The target is acyl carrier protein, with the sequence: MTNLEKYNRAFTTILGVAEEDLPGLKYRGIQKWDSIAHMDLMNEMEELFLVHLSTLDVLNFSSYEKGMDILEAYGCPIREKA

The starting antibody Fv, numbered sequentially along each chain, is: VH: QVQLQESGPGLVKPSETLSLTCTVSGFSLSDDLFHWVRQAPGKGLEWLGVINSLGLPFYNTPFTSRLTISVDTSKNQFSLKLSSVTAADTAVYYCARTRGPLESHWGQGTLVTVSS VL: EIVLTQSPDFQSVTPKEKVTITCRASQSVNKNLHWYQQKPDQSPKLLIKHGTTLDSGIPSRFSGSGSGTDFTLTINSLEAEDAATYYCQQLYSYQITFGQGTKLEIK

Modelled complex:
């Protein structure tokens, strides 16, 4: 699986959303993305990409797009085609 | 120049809810994290929780059942509610803001006494 | 939970001397450790961020060192105004914690 596919699957599995709803999705933008689901999502991201997210990163991981920026800053390219 | 000011009642009865508001001046919404920290008389600092501008909170584990932190960005305020208080909750309560690579600004603190 | 243990709890110190305060984390926090100063009846003030970086406006007599589990705050030539309680803080885990504090008093 590509990094984007792993990233998207974490969202769809944990939050119960369709991939088409991911662009622009924000914390509390749907009822299922609450604080409990957020921590499940953060644990999954750490396992999938073998990173440790700091407290600051967890709190700034507030949207689908911001999460990609954070992981890319850790050296995990998400948005790529090659 | 960022300034933070705690406000709320200084005396709360046991079993009631402690409610505080922090008003923040000179800031905008993005990248800010808002903290509540308390200090019992003669004791060390105890972190209670943090919230971002979108309302994503993170609470210190012993407080998860009693503590609610919320943010009202239209008023530049964030708040604390601590339910079912006891004398052990008597402390100076500080609000604080962090931004970016750990800029840190603190309010002056407000003493809350829990007593009959 | 990451427990931060400071040493010593208390120290009576003479002006102009070098003072060393340690903070030991129960597990590695990499560089996510910060030092605060709290003078009597005042709010805490950030001194050192990321283990070693002086915050803006902090006198150069303060320095920080360490990473991982063992961190040190050093005051190279103590001034009377440095009488305060010092706390370390970690933001490595989701559960932010402070050390128990180190109180410095002037002899």
């Amino acid at each position: 699986m590509t990094n984007l596919e792993k990233y998207n699957r974490a969202f769809t599995t944990i939050l119960g959303v369709a991939e088409e709803d991911l662009p622009g999705l924000k914390y509390r933008g749907i009822q299922k993305w609450d604080s409990i689901a957020h921590m499940d999502l953060m644990n999954e991201m750490e396992e999938l990409f073998l990173v440790h997210l700091s407290t600051l990163d967890v709190l700034n991981f507030s949207s689908y797009e911001k999460g990609m920026d954070i992981l890319e800053a850790y050296g995990c390219p998400i948005r790529e085609k090659a | 120049q960022v300034q933070l000011q705690e406000s709320g009642p200084g005396l709360v009865k046991p079993s009631e809810t402690l409610s505080l508001t922090c008003t923040v001046s000179g800031f905008s919404l993005s990248d800010d994290l808002f903290h509540w920290v308390r200090q019992a008389p003669g004791k060390g600092l105890e972190w209670l929780g943090v919230i971002n501008s979108l309302g994503l909170p993170f609470y210190n584990t012993p407080f998860t059942s009693r503590l609610t932190i919320s943010v009202d960005t239209s008023k530049n305020q964030f708040s604390l509610k601590l339910s079912s208080v006891t004398a052990a909750d008597t402390a100076v309560y500080y609000c604080a803001r962090t931004r970016g690579p750990l800029e840190s600004h603190w309010g002056q603190g407000t003493l809350v006494t829990v007593s009959s | 939970e990451i427990v931060l243990t400071q040493s010593p709890d208390f120290q009576s110190v003479t002006p102009k001397e070098k003072v060393t305060i340690t903070c030991r984390a129960s597990q590695s926090v990499n560089k996510n450790l910060h030092w605060y100063q709290q003078k009597p009846d005042q709010s805490p003030k950030l001194l050192i961020k990321h283990g070693t970086t002086l915050d803006s406006g902090i006198p150069s007599r303060f320095s920080g060192s360490g990473s991982g589990t063992d961190f040190t705050l050093t005051i190279n030539s103590l001034e009377a105004e440095d009488a305060a309680t010092y706390y370390c803080q970690q933001l490595y885990s989701y559960q932010i914690t402070f050390g128990q504090g180190t109180k410095l008093e002037i002899k």

All structures and binding effects described here are computed predictions, not experimental measurements.

## Mutant 1: heavy Phe58Arg

For heavy Phe58Arg, the model expects binding to fall. In CDR-H2, the phenylalanine rests against target Met39 and Leu59, whereas the arginine mutant cannot be placed reliably. A charged group is probably a poor match for these two nonpolar side chains. The starting design remains the running best.

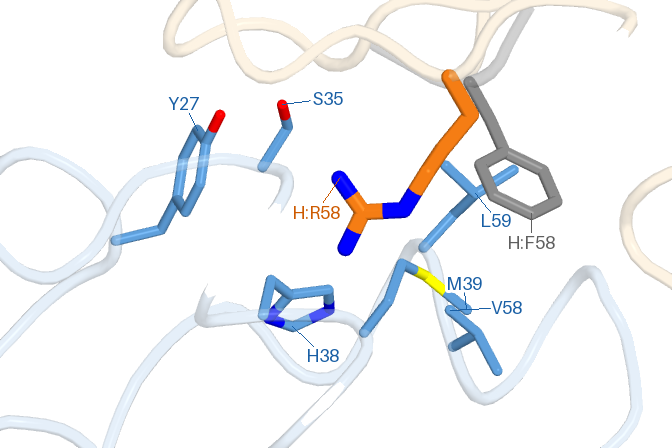
Heavy Phe58Arg is overlaid on the earlier pose, with the old side chain gray, the new one orange and target residues, including Met39 and Leu59, blue. Only one of the repeated predictions is pictured each time, with dashes for its possible hydrogen bonds; the text follows the consensus of the predictions, so the two can differ.

## Mutant 2: light Ile96Met

The predicted consequence of light Ile96Met for complex formation is a loss. This CDR-L3 isoleucine contacts target Thr55, and methionine yields no dependable pose. Its longer, more flexible chain may fit the space less well. Isoleucine stays.

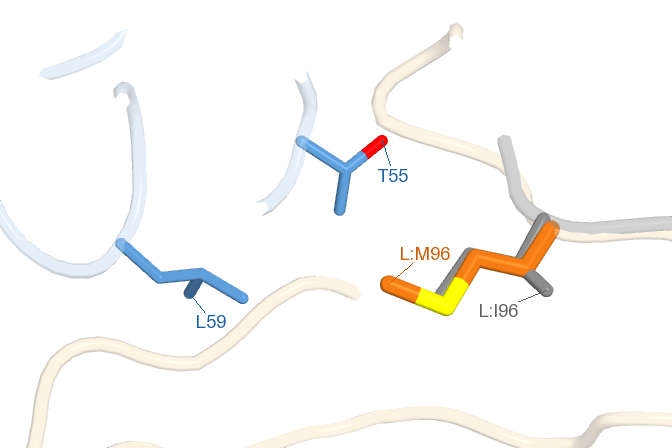
Light Ile96Met is overlaid on the earlier pose beside target Thr55 and Leu59.

## Mutant 3: heavy Asn52Tyr

The heavy Asn52Tyr mutant is predicted to bind less strongly. The CDR-H2 asparagine hydrogen-bonds to the backbone of target Leu59. The mutant's placement is uncertain, but a bulky ring seems unlikely to reproduce the small amide's bond. Asparagine is retained.

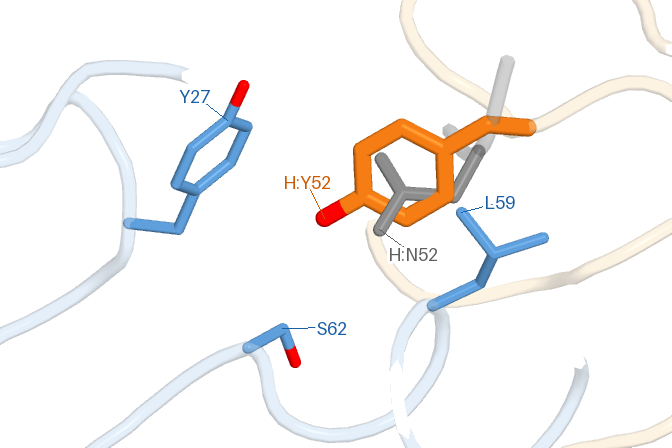
Heavy Asn52Tyr is shown with target Tyr27, Leu59 and Ser62.

## Mutant 4: light Ile96Gln

In the model, light Ile96Gln appears to impair binding. No reliable pose shows what replaces the contact with target Thr55. Like methionine, glutamine is longer than isoleucine and lacks its branch near the backbone, suggesting that shape matters. The mutation is dropped.

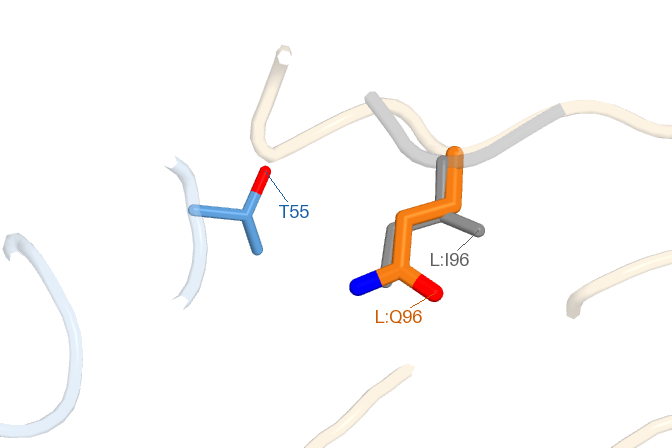
Light Ile96Gln is overlaid on the earlier pose beside target Thr55.

## Mutant 5: light Leu91His

For light Leu91His, the model expects binding to rise. The CDR-L3 leucine bonds to target Thr55 through its main chain. Histidine keeps the backbone-to-backbone hydrogen bond, though not the bond to the threonine side chain, and adds packing against target Leu56. Heavy Leu33 in CDR-H1 also gains contact with target Asn60. The flat ring may allow closer seating, and this mutant becomes the running best.

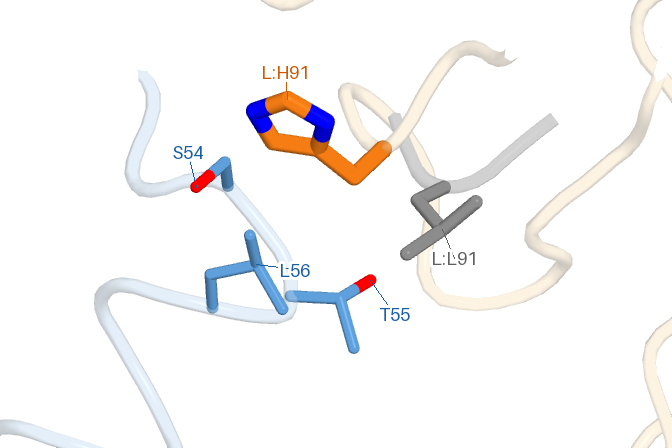
Light Leu91His is shown with target Ser54, Thr55 and Leu56.

## Mutant 6: light Tyr92Ile

Light Tyr92Ile brings a large predicted loss in complex formation. The CDR-L3 tyrosine lies against target His52 and hydrogen-bonds to it through the backbone. With isoleucine, the complex has no trustworthy arrangement, perhaps because a branched aliphatic group cannot replace an aromatic face against histidine. Tyrosine is kept.

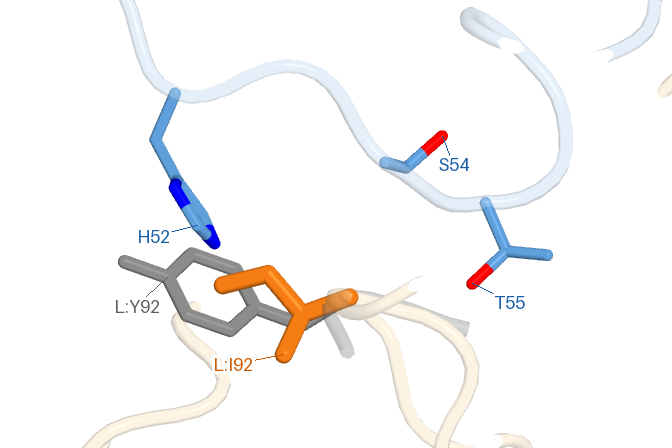
Light Tyr92Ile is shown with target His52, Ser54 and Thr55.

## Mutant 7: heavy Leu54Ile

The heavy Leu54Ile mutant is expected to bind far less strongly. In the running best, this CDR-H2 leucine leans on target Tyr27, while its isomer gives no reliable pose. Branching next to the backbone may disturb the loop, although the contacts do not explain so large an effect. Leucine stays.

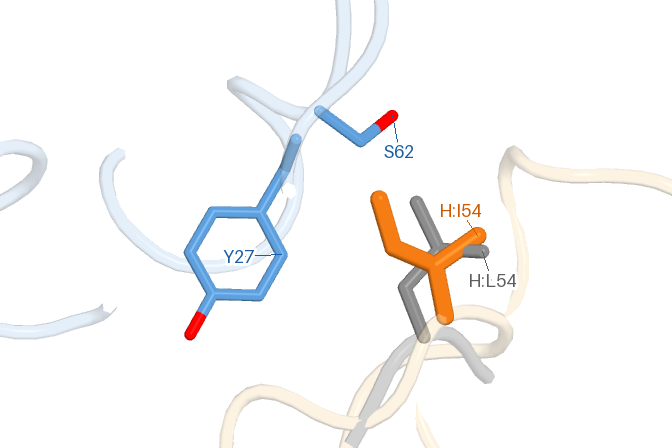
Heavy Leu54Ile is shown with target Tyr27 and Ser62.

## Mutant 8: light Ile96Val

Light Ile96Val appears to impair modelled binding. Valine preserves isoleucine's branching but is one carbon smaller, and the contact with target Thr55 lapses without a consistent replacement. Reach therefore seems to matter alongside shape. The running best is unchanged.

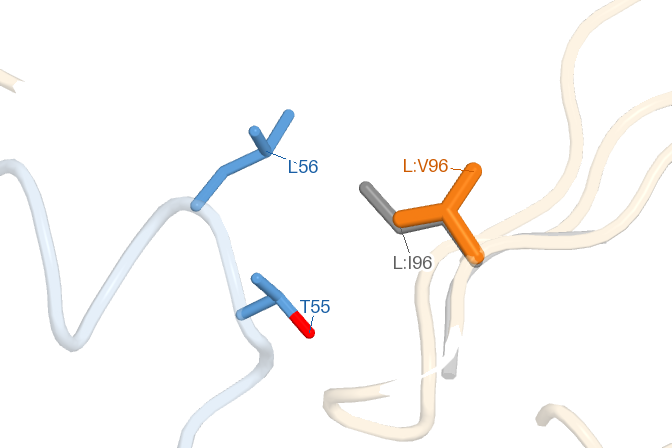
Light Ile96Val is shown with target Thr55 and Leu56.

## Mutant 9: heavy Leu54Phe

For heavy Leu54Phe, the model expects binding to hold roughly level. Phenylalanine maintains leucine's contact with target Tyr27 and also reaches target Ser62. Both side chains are hydrophobic and unbranched at the first carbon, which may explain the tolerance. The added contact brings no clear benefit, and leucine is retained.

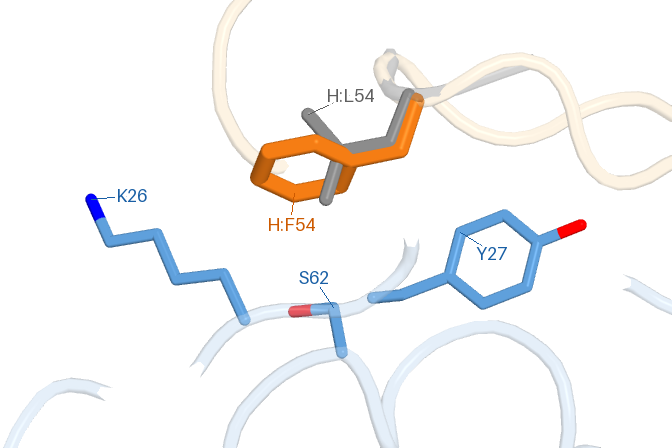
Heavy Leu54Phe is shown with target Lys26, Tyr27 and Ser62.

## Mutant 10: heavy Leu56Gln

The computed consequence of heavy Leu56Gln is a large loss of binding. This CDR-H2 leucine nestles among target Tyr27, Ser35, His38 and Leu59, and the mutant cannot be positioned with confidence. Burying a polar amide there probably costs interactions with water that the site does not repay. The mutation is not carried forward.

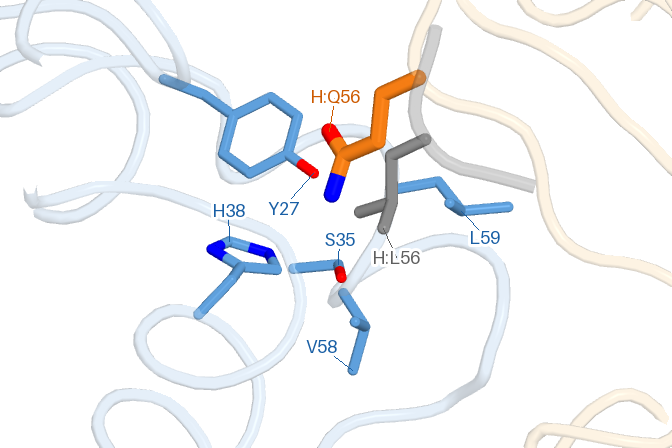
Heavy Leu56Gln is shown with target Tyr27, Ser35, His38, Val58 and Leu59.

## Mutant 11: light Ile96Asn

The light Ile96Asn mutant is predicted to bind far less strongly. Isoleucine's packing on target Thr55 gives way to an uncertain pose. Asparagine may combine the drawbacks of polarity and a mismatched shape. Isoleucine stays, having also outperformed methionine, glutamine and valine.

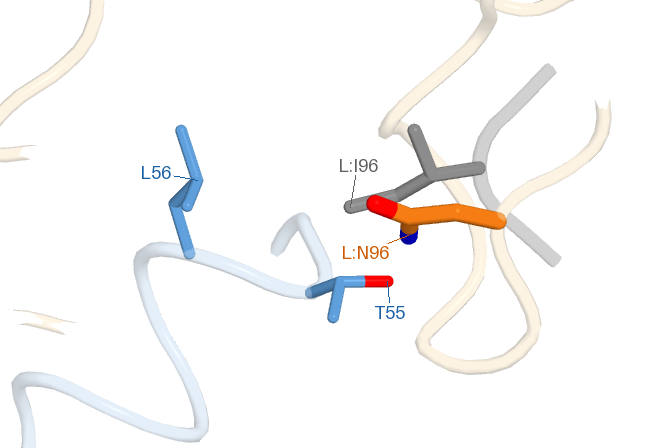
Light Ile96Asn is shown with target Thr55 and Leu56.

## Mutant 12: light Ser93Leu

Light Ser93Leu appears to improve predicted binding greatly. The serine's backbone hydrogen-bonds to target Thr55, whereas leucine only grazes that residue. The gains lie elsewhere in CDR-L3: the backbones of light Tyr92 and Gln95 now bond to target Thr55, and light Tyr94 hydrogen-bonds to target Asn43. In exchange, light Tyr92 loses its backbone bond to target His52, and light Tyr94 its packing against target Thr55.

Leucine thus seems to act indirectly, perhaps by favoring a loop shape that presents its neighbors better. It joins light His91 in the running best.

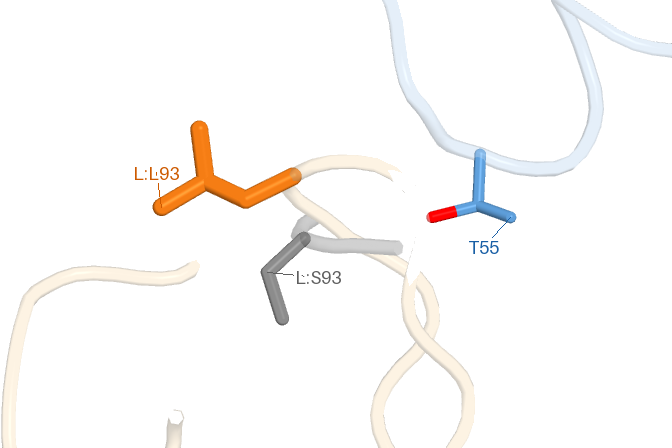
Light Ser93Leu is shown with target Thr55.

## Mutant 13: heavy Leu54Asp

For heavy Leu54Asp, the model expects binding to fall sharply. Leucine's contact with target Tyr27 has no clear counterpart, as the mutant lacks a dependable pose. A short, charged side chain presumably cannot cover the ring as leucine or phenylalanine does. The running best stands.

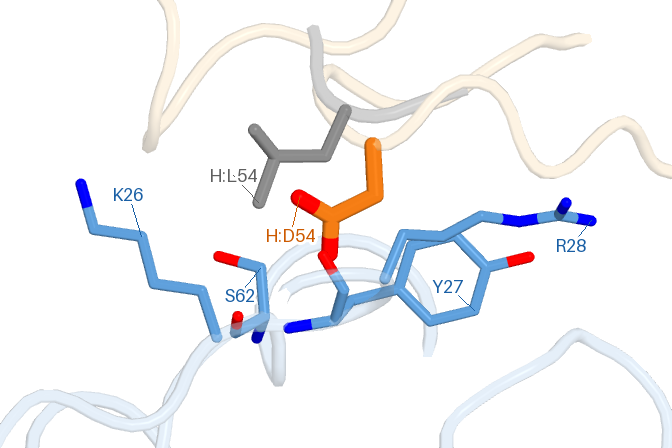
Heavy Leu54Asp is overlaid on the earlier pose near target Lys26, Tyr27, Arg28 and Ser62.

## Mutant 14: heavy Gly100Leu

Heavy Gly100Leu brings a predicted gain in complex formation. The CDR-H3 glycine makes no persistent contact, while leucine reaches target Leu56 and Asp57. Light Tyr92 also gains a hydrogen bond to target His52. The new side chain probably fills unused space, adding nonpolar cover to the target leucine already touched by light His91 and heavy Leu33. The mutation enters the running best.

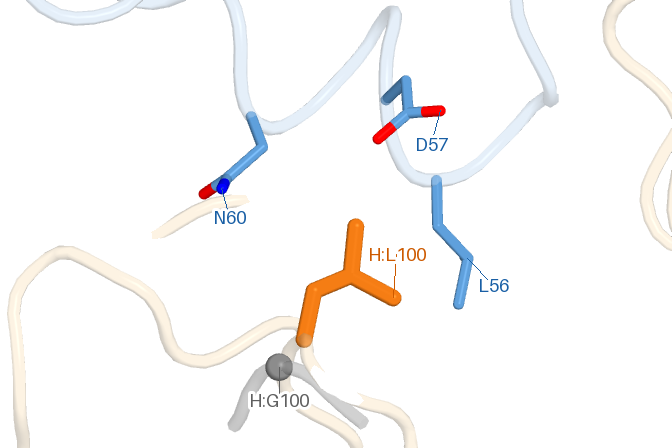
Heavy Gly100Leu is shown with target Leu56, Asp57 and Asn60.

## Mutant 15: heavy Phe58Gly

The heavy Phe58Gly mutant is expected to bind less strongly. In the running best, the ring spans target Met39, Val58 and Leu59, but glycine only brushes the last of these. Heavy Leu100 gains contact with target Asn60, and light Tyr92 loses its hydrogen bond to target His52. The lost hydrophobic packing probably dominates, and phenylalanine is kept.

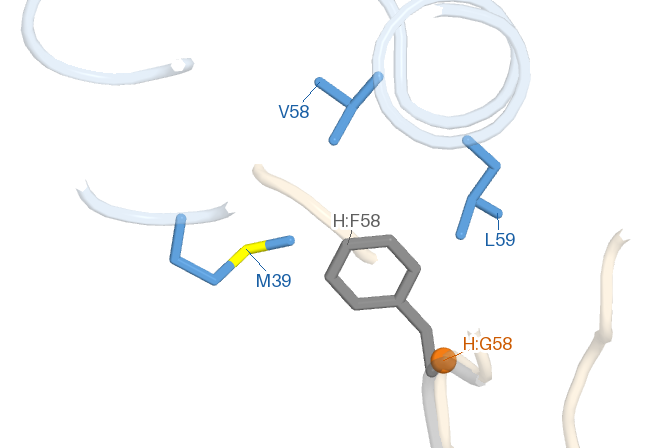
Heavy Phe58Gly is shown with target Met39, Val58 and Leu59.

## The final design and the target's preferences

The best design overall carries light Leu91His, light Ser93Leu and heavy Gly100Leu. It has a confidently modelled interface and is predicted to bind far better than the start.

Its sequence is: VH: QVQLQESGPGLVKPSETLSLTCTVSGFSLSDDLFHWVRQAPGKGLEWLGVINSLGLPFYNTPFTSRLTISVDTSKNQFSLKLSSVTAADTAVYYCARTRLPLESHWGQGTLVTVSS VL: EIVLTQSPDFQSVTPKEKVTITCRASQSVNKNLHWYQQKPDQSPKLLIKHGTTLDSGIPSRFSGSGSGTDFTLTINSLEAEDAATYYCQQHYLYQITFGQGTKLEIK

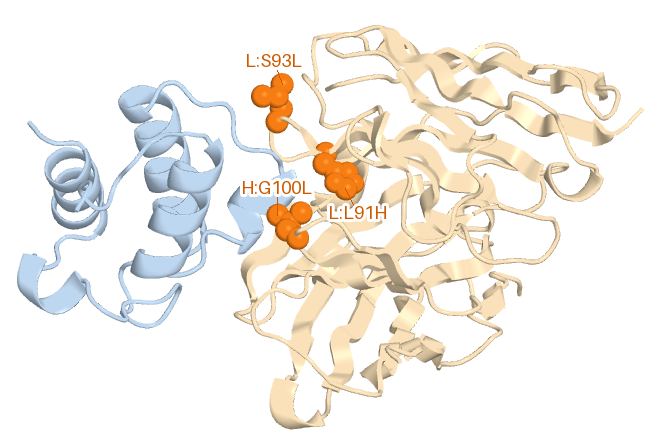
The final complex is shown with the target pale blue, the binder pale orange and the side chains that differ from the start as orange spheres.

The predictions favor a binder that surrounds the target's helical stretch from Thr55 to Leu59. In CDR-H2, they favor hydrophobic side chains: heavy Phe58 over target Met39, Val58 and Leu59, heavy Leu56 among target Tyr27, His38 and Leu59, and leucine or phenylalanine at heavy 54 against target Tyr27. The small amide of heavy Asn52 supplies a hydrogen bond to the target backbone. Extra cover on target Leu56, from light His91 and heavy Leu100, is also favored. Heavy Leu33 and Val50 touch target Leu59, and heavy Ser30 and Asp31 engage target Lys66 by a backbone hydrogen bond and a salt bridge, but no mutant tests these positions.

In CDR-L3, the predictions favor backbone hydrogen bonds around target Thr55, with light Tyr92 against target His52 and light Tyr94 reaching target Met39, Asn43 and Val58. Leucine is preferred at light 93, apparently for its effect on the loop, and isoleucine is the best residue tried at light 96. The predictions argue against polar or charged replacements at heavy 54, 56 and 58, isoleucine at heavy 54, a bulky ring at heavy 52, and removal of the aromatic rings at heavy 58 and light 92.